Client: The target is a DUF3969 family protein from Thiothrix: MTHDKATMEYLVTIFTLGLATALQNKVMDIDTAERFLFTPRTMSVLEKHSVNPAVLGLIHSGTELEDIESLLPEELDGHYADIAQQALELLRQAPPLVHKNHGRTDWCDKLFE

The starting minibinder is: SRERRILERAVAFFAKTGDPELFLRIIRVQFEESPLGEEIEEYAERALGISDPAEQVRLFADFARRLN

Predicted starting complex, target first:
């Protein structure tokens, strides 16, 4: 494993906030958000690492968006807003990350390859 | 039928979410103009009053078959 649990929770929550905001502003579709994060595979990975149930709940809510779009489209924007709000609340509660003098994170390296 | 397909999707989504109020909102919206809309809503409300999840699922499956 290249990341500890707290780092994984923080990154997933930040990505969730970004995706929900992009969906709210109509600059991303649900299929794209699913390809990046909102999948059962992501849930399986997070469950394997025993992440905070609230973070897992964000991903679960994201996986529901396709069904909401199909079955209850008038509530879709509210679901985007709820996911974003929950992500913001989790970020407010997040403990400080560990020492920054260890250099770049693995995630940053992947972005620049 | 389109109505059967929609009900089956809604039931599957209910099994995923466990949220009876969300399920009822979906039923009302999707079947608002259906000739069977009142019957569908009545079955949905009855099924949600059942405490045994296995019996609840069986009731939904039986009703979906009746929609043909």
């Amino acid at each position: 494993m290249t990341h500890d649990k707290a780092t994984m929770e923080y990154l997933v929550t930040i990505f969730t906030l970004g995706l929900a905001t992009a969906l709210q502003n109509k600059v991303m579709d649900i299929d794209t958000a699913e390809r990046f994060l909102f999948t059962p595979r992501t849930m399986s990975v997070l469950e394997k690492h025993s992440v905070n149930p609230a973070v897992l709940g964000l991903i679960h809510s994201g996986t529901e968006l396709e069904d909401i779009e199909s079955l209850l489209p008038e509530e879709l924007d509210g679901h985007y807003a709820d996911i974003a709000q929950q992500a913001l609340e989790l970020l407010r509660q997040a403990p400080p990350l560990v020492h920054k003098n260890h250099g770049r994170t693995d995630w940053c390296d992947k972005l620049f390859e | 039928s389109r109505e059967r397909r929609i009900l089956e999707r809604a039931v599957a989504f209910f099994a995923k979410t466990g949220d009876p109020e969300l399920f009822l909102r979906i039923i009302r919206v999707q079947f608002e103009e259906s000739p069977l809309g009142e019957e569908i809503e009545e079955y949905a409300e009855r099924a949600l009053g059942i405490s045994d999840p296995a019996e609840q699922v069986r009731l939904f499956a039986d009703f979906a078959r009746r929609l043909n």

Consultant: All structures and binding effects here are computed, not measured.

Client: What do I6V and T17S do?

Consultant: This variant is expected to be a stronger binder and becomes the working design. On the binder's first helix, V6 grazes target L71, where I6 had no steady contact. S17 keeps T17's light touch on target E64 and also reaches H60, while binder K16 gains packing against target T63. Smaller side chains may let this helix settle closer, but neither substitution can be credited separately.

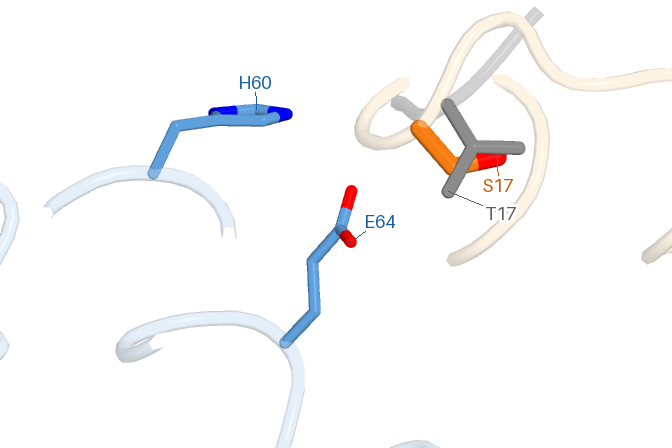
T17S beside target H60 and E64, with the old side chain gray, the new one orange and target residues blue. The close-ups each come from a single predicted structure, whose polar contacts are dashed; the text follows the consensus of the predictions, so the two can differ.

Client: What about F13L with Q30M?

Consultant: The prediction is a much weaker binder, so both are dropped. F13, on the first helix, packs against target E64, D67, I68 and L71. Q30, on the second, hydrogen-bonds to the backbone of target L71. Leucine offers less packing surface and methionine lacks glutamine's amide. Either could matter, and the variant cannot be placed reliably on the target.

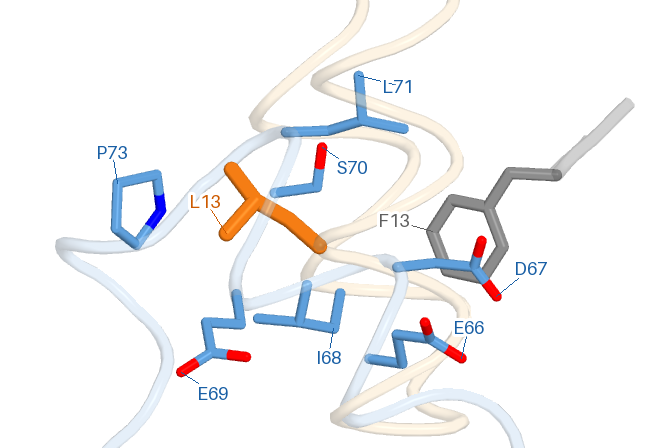
F13L laid onto the earlier pose, near target D67, I68 and L71.

Client: And R9M with I26W?

Consultant: That pair is expected to bind far more weakly, and is discarded. Binder R9 forms a salt bridge with target D67, hydrogen-bonds to S70 and rests against L71. Methionine could supply only the packing. Binder I26 sits against target L71 and L72, where tryptophan may be too bulky. With the binding position uncertain, these remain guesses.

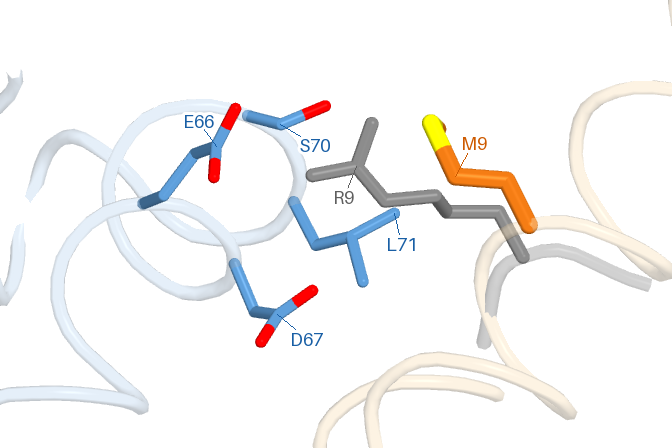
R9M laid onto the earlier pose, near target D67, S70 and L71.

Client: How does K16S fare?

Consultant: A weaker binder is expected, so lysine stays. Binder K16 has a salt bridge to target D67, a backbone hydrogen bond with H60, and both packing and a hydrogen bond with T63. Serine is short and uncharged, so losing the salt bridge may hurt in this design. No dependable arrangement emerges to show what replaces it.

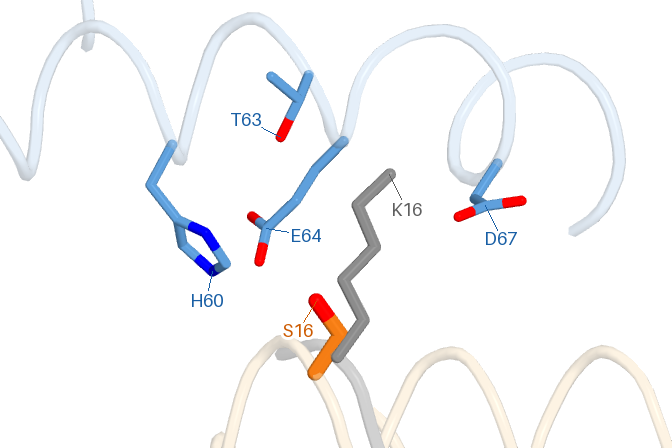
K16S with target H60, T63, E64 and D67.

Client: What happens with L22K?

Consultant: It is also expected to be a weaker binder and is not kept. L22, on the binder's second helix, packs against target I68. Lysine lies against L72 and H79 instead, and binder F13 loses its packing on target L71. A charged side chain may suit this largely hydrophobic patch poorly.

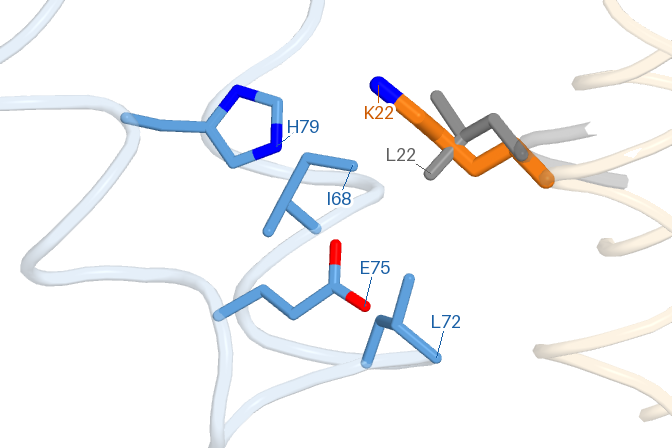
L22K among target I68, L72, E75 and H79.

Client: Suppose we combine R25H and Q30L?

Consultant: Predicted binding falls sharply, and the working design stands. Binder R25 makes a salt bridge with target E75, which the shorter, mostly neutral histidine is unlikely to preserve. Leucine cannot make Q30's side-chain hydrogen bond to the target backbone. The modelled complex is too uncertain to separate those losses.

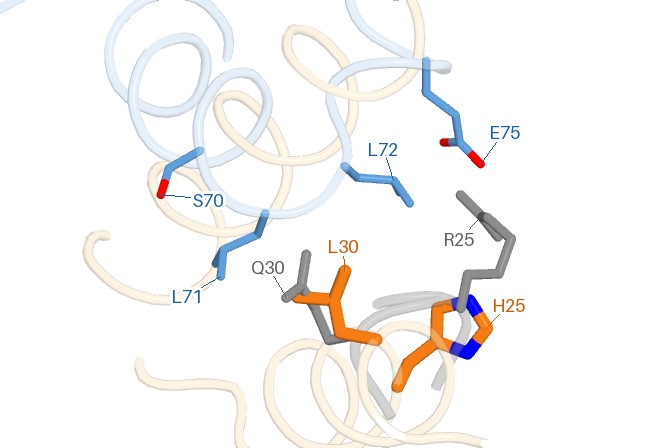
R25H and Q30L laid onto the earlier pose, near target L71, L72 and E75.

Client: What about F13L, E38P and F60L together?

Consultant: They give what is expected to be a stronger binder, and all three carry forward. L13 still packs on target E64, D67 and L71, though no longer I68. Binder positions 38 and 60, on the third and fourth helices, make no steady target contact before or after, so the contacts don't explain the gain. Leucine is evidently acceptable at 13 here, which casts suspicion on Q30M in the earlier pair.

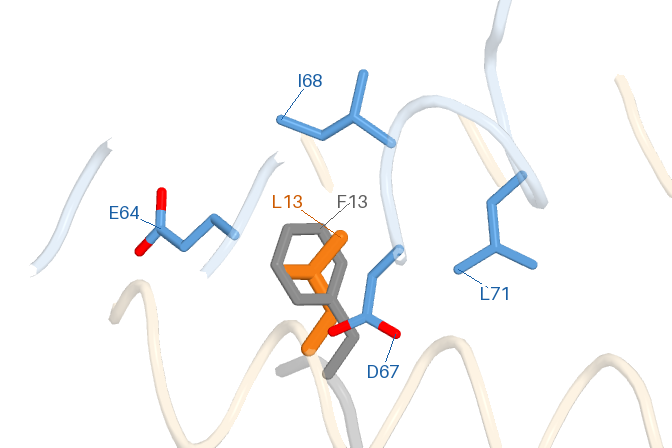
F13L against target E64, D67, I68 and L71.

Client: And L13H?

Consultant: Expect a much weaker binder, so leucine remains. L13 lies against target L71 and the acidic E64 and D67. Histidine might seem suited to those acids, yet the variant finds no convincing placement. Since phenylalanine and leucine both work, the position probably needs nonpolar packing.

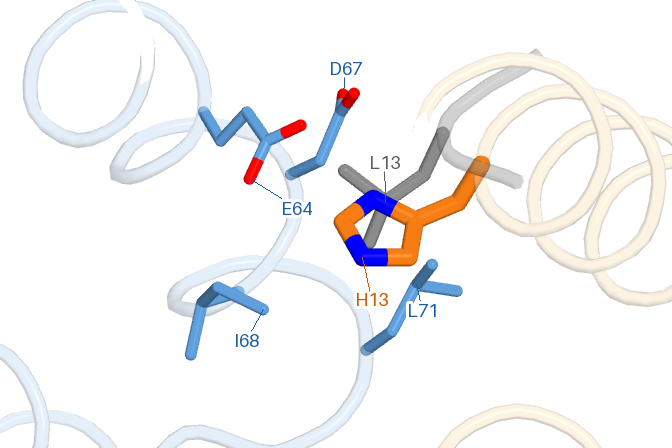
L13H with target E64, D67, I68 and L71.

Client: What do I26V and Q30W do?

Consultant: The variant is predicted to be a far weaker binder, and neither is retained. Valine shortens the side chain that meets target L71 and L72, while tryptophan puts a large ring where Q30 bonds to L71's backbone. Lost packing or crowding could be responsible, but no trustworthy structure distinguishes them.

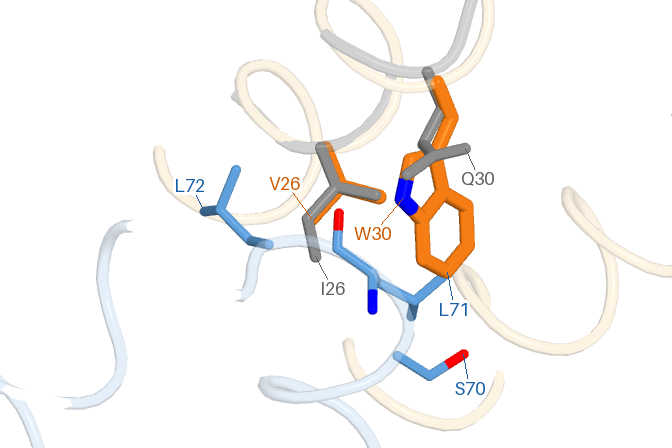
Q30W and I26V laid onto the earlier pose, near target S70, L71 and L72.

Client: How about R25M alone?

Consultant: This too is expected to be a much weaker binder, so arginine stays. R25 both packs against target E75 and pairs with its charge. Methionine keeps a long, flexible chain but is neutral, and the complex becomes poorly defined. That suggests the salt bridge matters.

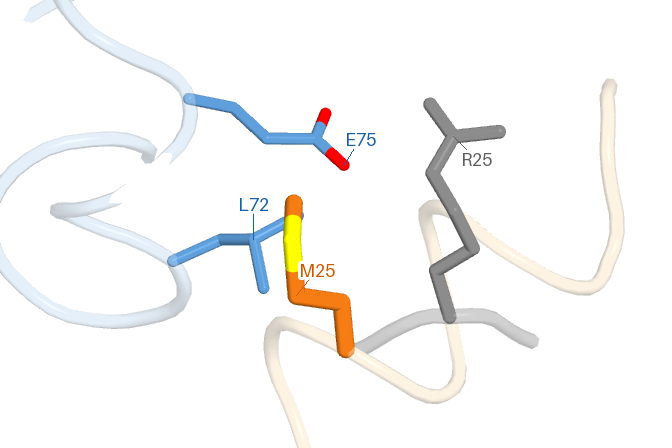
R25M laid onto the earlier pose, near target L72 and E75.

Client: And S17T, L22N and R25L?

Consultant: Binding is predicted to weaken greatly, and all three are set aside. Binder S17 only brushes target H60 and E64, and L22 now only brushes L72 and E75. The variant's own contacts are unclear. Given R25M, losing the salt bridge to E75 could suffice, though the added methyl at 17 or polar asparagine at 22 may contribute.

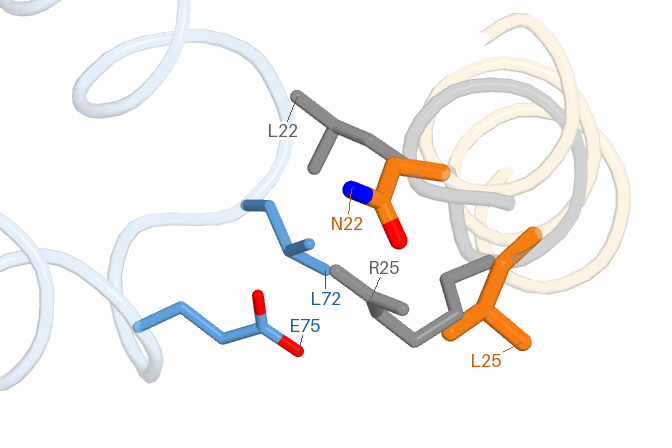
R25L and L22N laid onto the earlier pose, near target L72 and E75.

Client: What about L13M with Q30M?

Consultant: A far weaker binder is expected, leaving the working design unchanged. Methionine might cover target E64, D67 and L71 less snugly than L13, and cannot reproduce Q30's bond to the L71 backbone. No settled binding position emerges. Every variant replacing Q30 has fared badly, although always alongside another substitution.

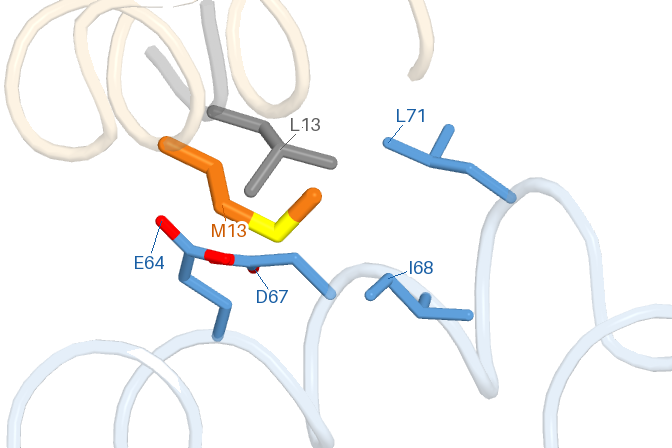
L13M laid onto the earlier pose, near target E64, D67, I68 and L71.

Client: What does K16S do in the current working design?

Consultant: Here it is expected to make a stronger binder, and it is kept. Lysine's salt bridge to target D67 and hydrogen bond to T63 go. Serine instead hydrogen-bonds to target H60 and E64, and binder S17 gains a backbone hydrogen bond with E64. Since the earlier K16S variant, the binder has acquired F13L, E38P and F60L. Perhaps the smaller residue at 13 lets serine come within reach, but that is an inference.

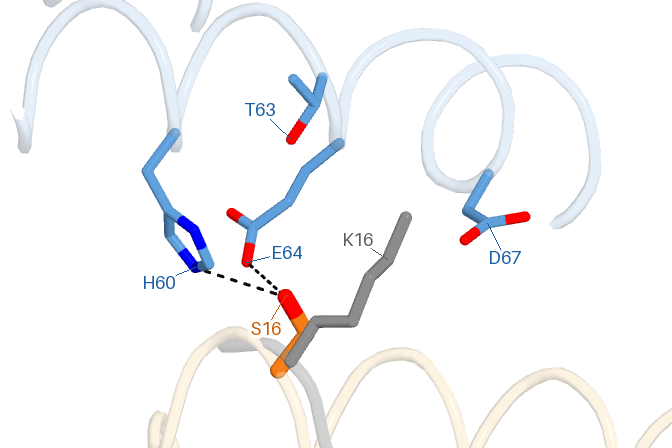
K16S with target H60, T63, E64 and D67.

Client: And D62A?

Consultant: The prediction is again a stronger binder, so alanine carries forward. Position 62, on the binder's fourth helix, has no steady target contact with either residue. Alanine might stabilize that helix, or removing a negative charge might help near an acidic target surface. The contacts offer no explanation.

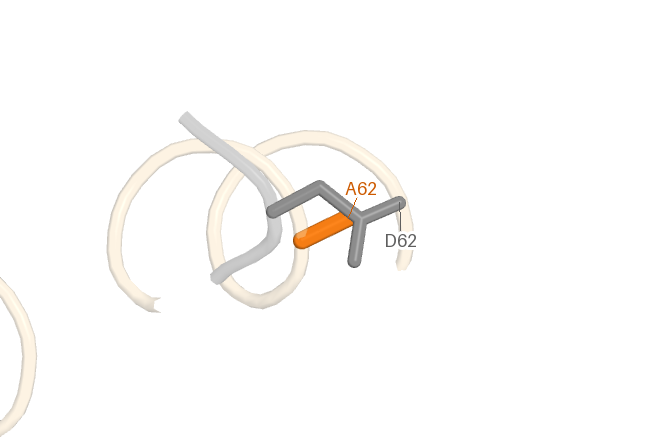
D62A, with no target residue close enough to draw.

Client: What about Y43H?

Consultant: It is expected to be a much weaker binder and is dropped. Y43, on the binder's third helix, has no steady target contact, yet with histidine the binder cannot be positioned with confidence. Tyrosine may support the binder's own fold, which the interface contacts cannot show.

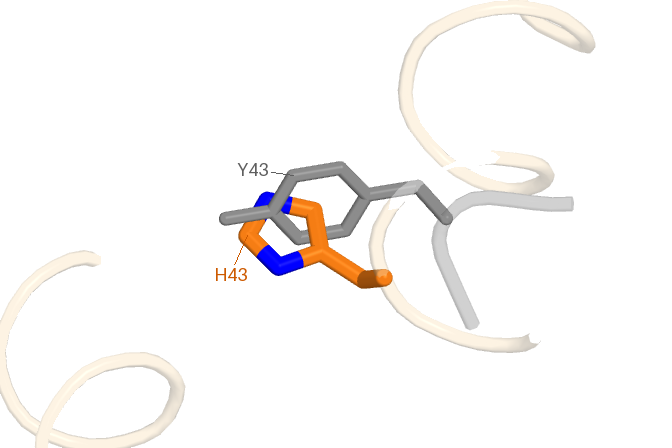
Y43H laid onto the earlier pose, with no target residue close enough to draw.

Client: And L22M with L24M?

Consultant: This variant is expected to be a stronger binder and becomes the working design. L22 only skims target L72, E75 and H79, whereas M22 packs against L72. A flexible, nonpolar side chain plausibly fits this spot better. Binder position 24 makes no steady target contact either way, but its share cannot be separated.

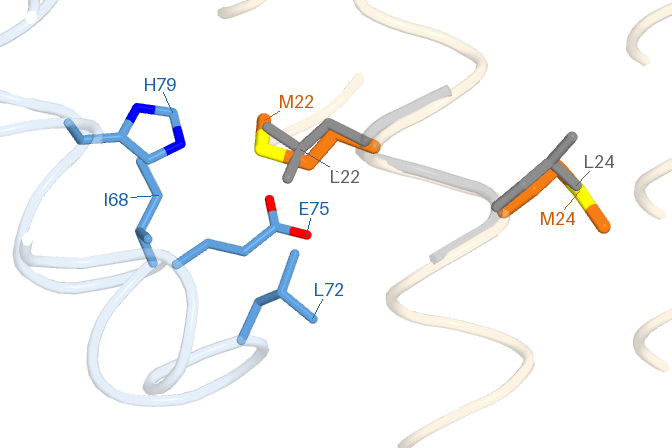
L22M and L24M, with target I68, L72, E75 and H79.

Client: Which design is best overall?

Consultant: This last one, expected to be a far stronger binder than the start, with a confidently modelled interface. It carries I6V, F13L, K16S, T17S, L22M, L24M, E38P, F60L and D62A.

Its sequence is: SRERRVLERAVALFASSGDPEMFMRIIRVQFEESPLGPEIEEYAERALGISDPAEQVRLLAAFARRLN

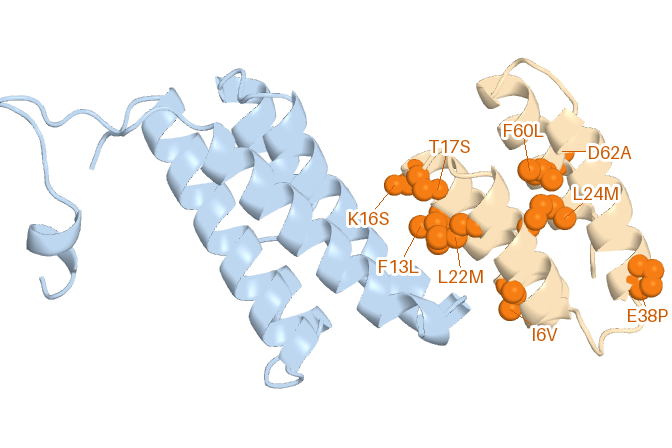
The final complex, with the target pale blue, the binder pale orange and side chains that differ from the start as orange spheres.

Client: What does this target want from a binder?

Consultant: The predictions favor two helices combining nonpolar packing with well-placed polar groups. On the binder's first helix, R9 pairs with target D67 and contacts S70 and L71, while nonpolar L13 packs on E64 and D67. Serines at 16 and 17 supply hydrogen bonds around target H60 and E64, though S16 helps only in the later background. On the second helix, hydrophobic M22 and I26 cover the target's L71 and L72 patch, positively charged R25 pairs with E75, and Q30's amide bonds to the L71 backbone.

They disfavor histidine at binder position 13, lysine at 22 and losing arginine at 25. Replacing R9, I26 or Q30 also looks risky, though that evidence comes only from combined substitutions. Positions without target contacts matter too: the predictions favor alanine at 62 and keeping tyrosine at 43.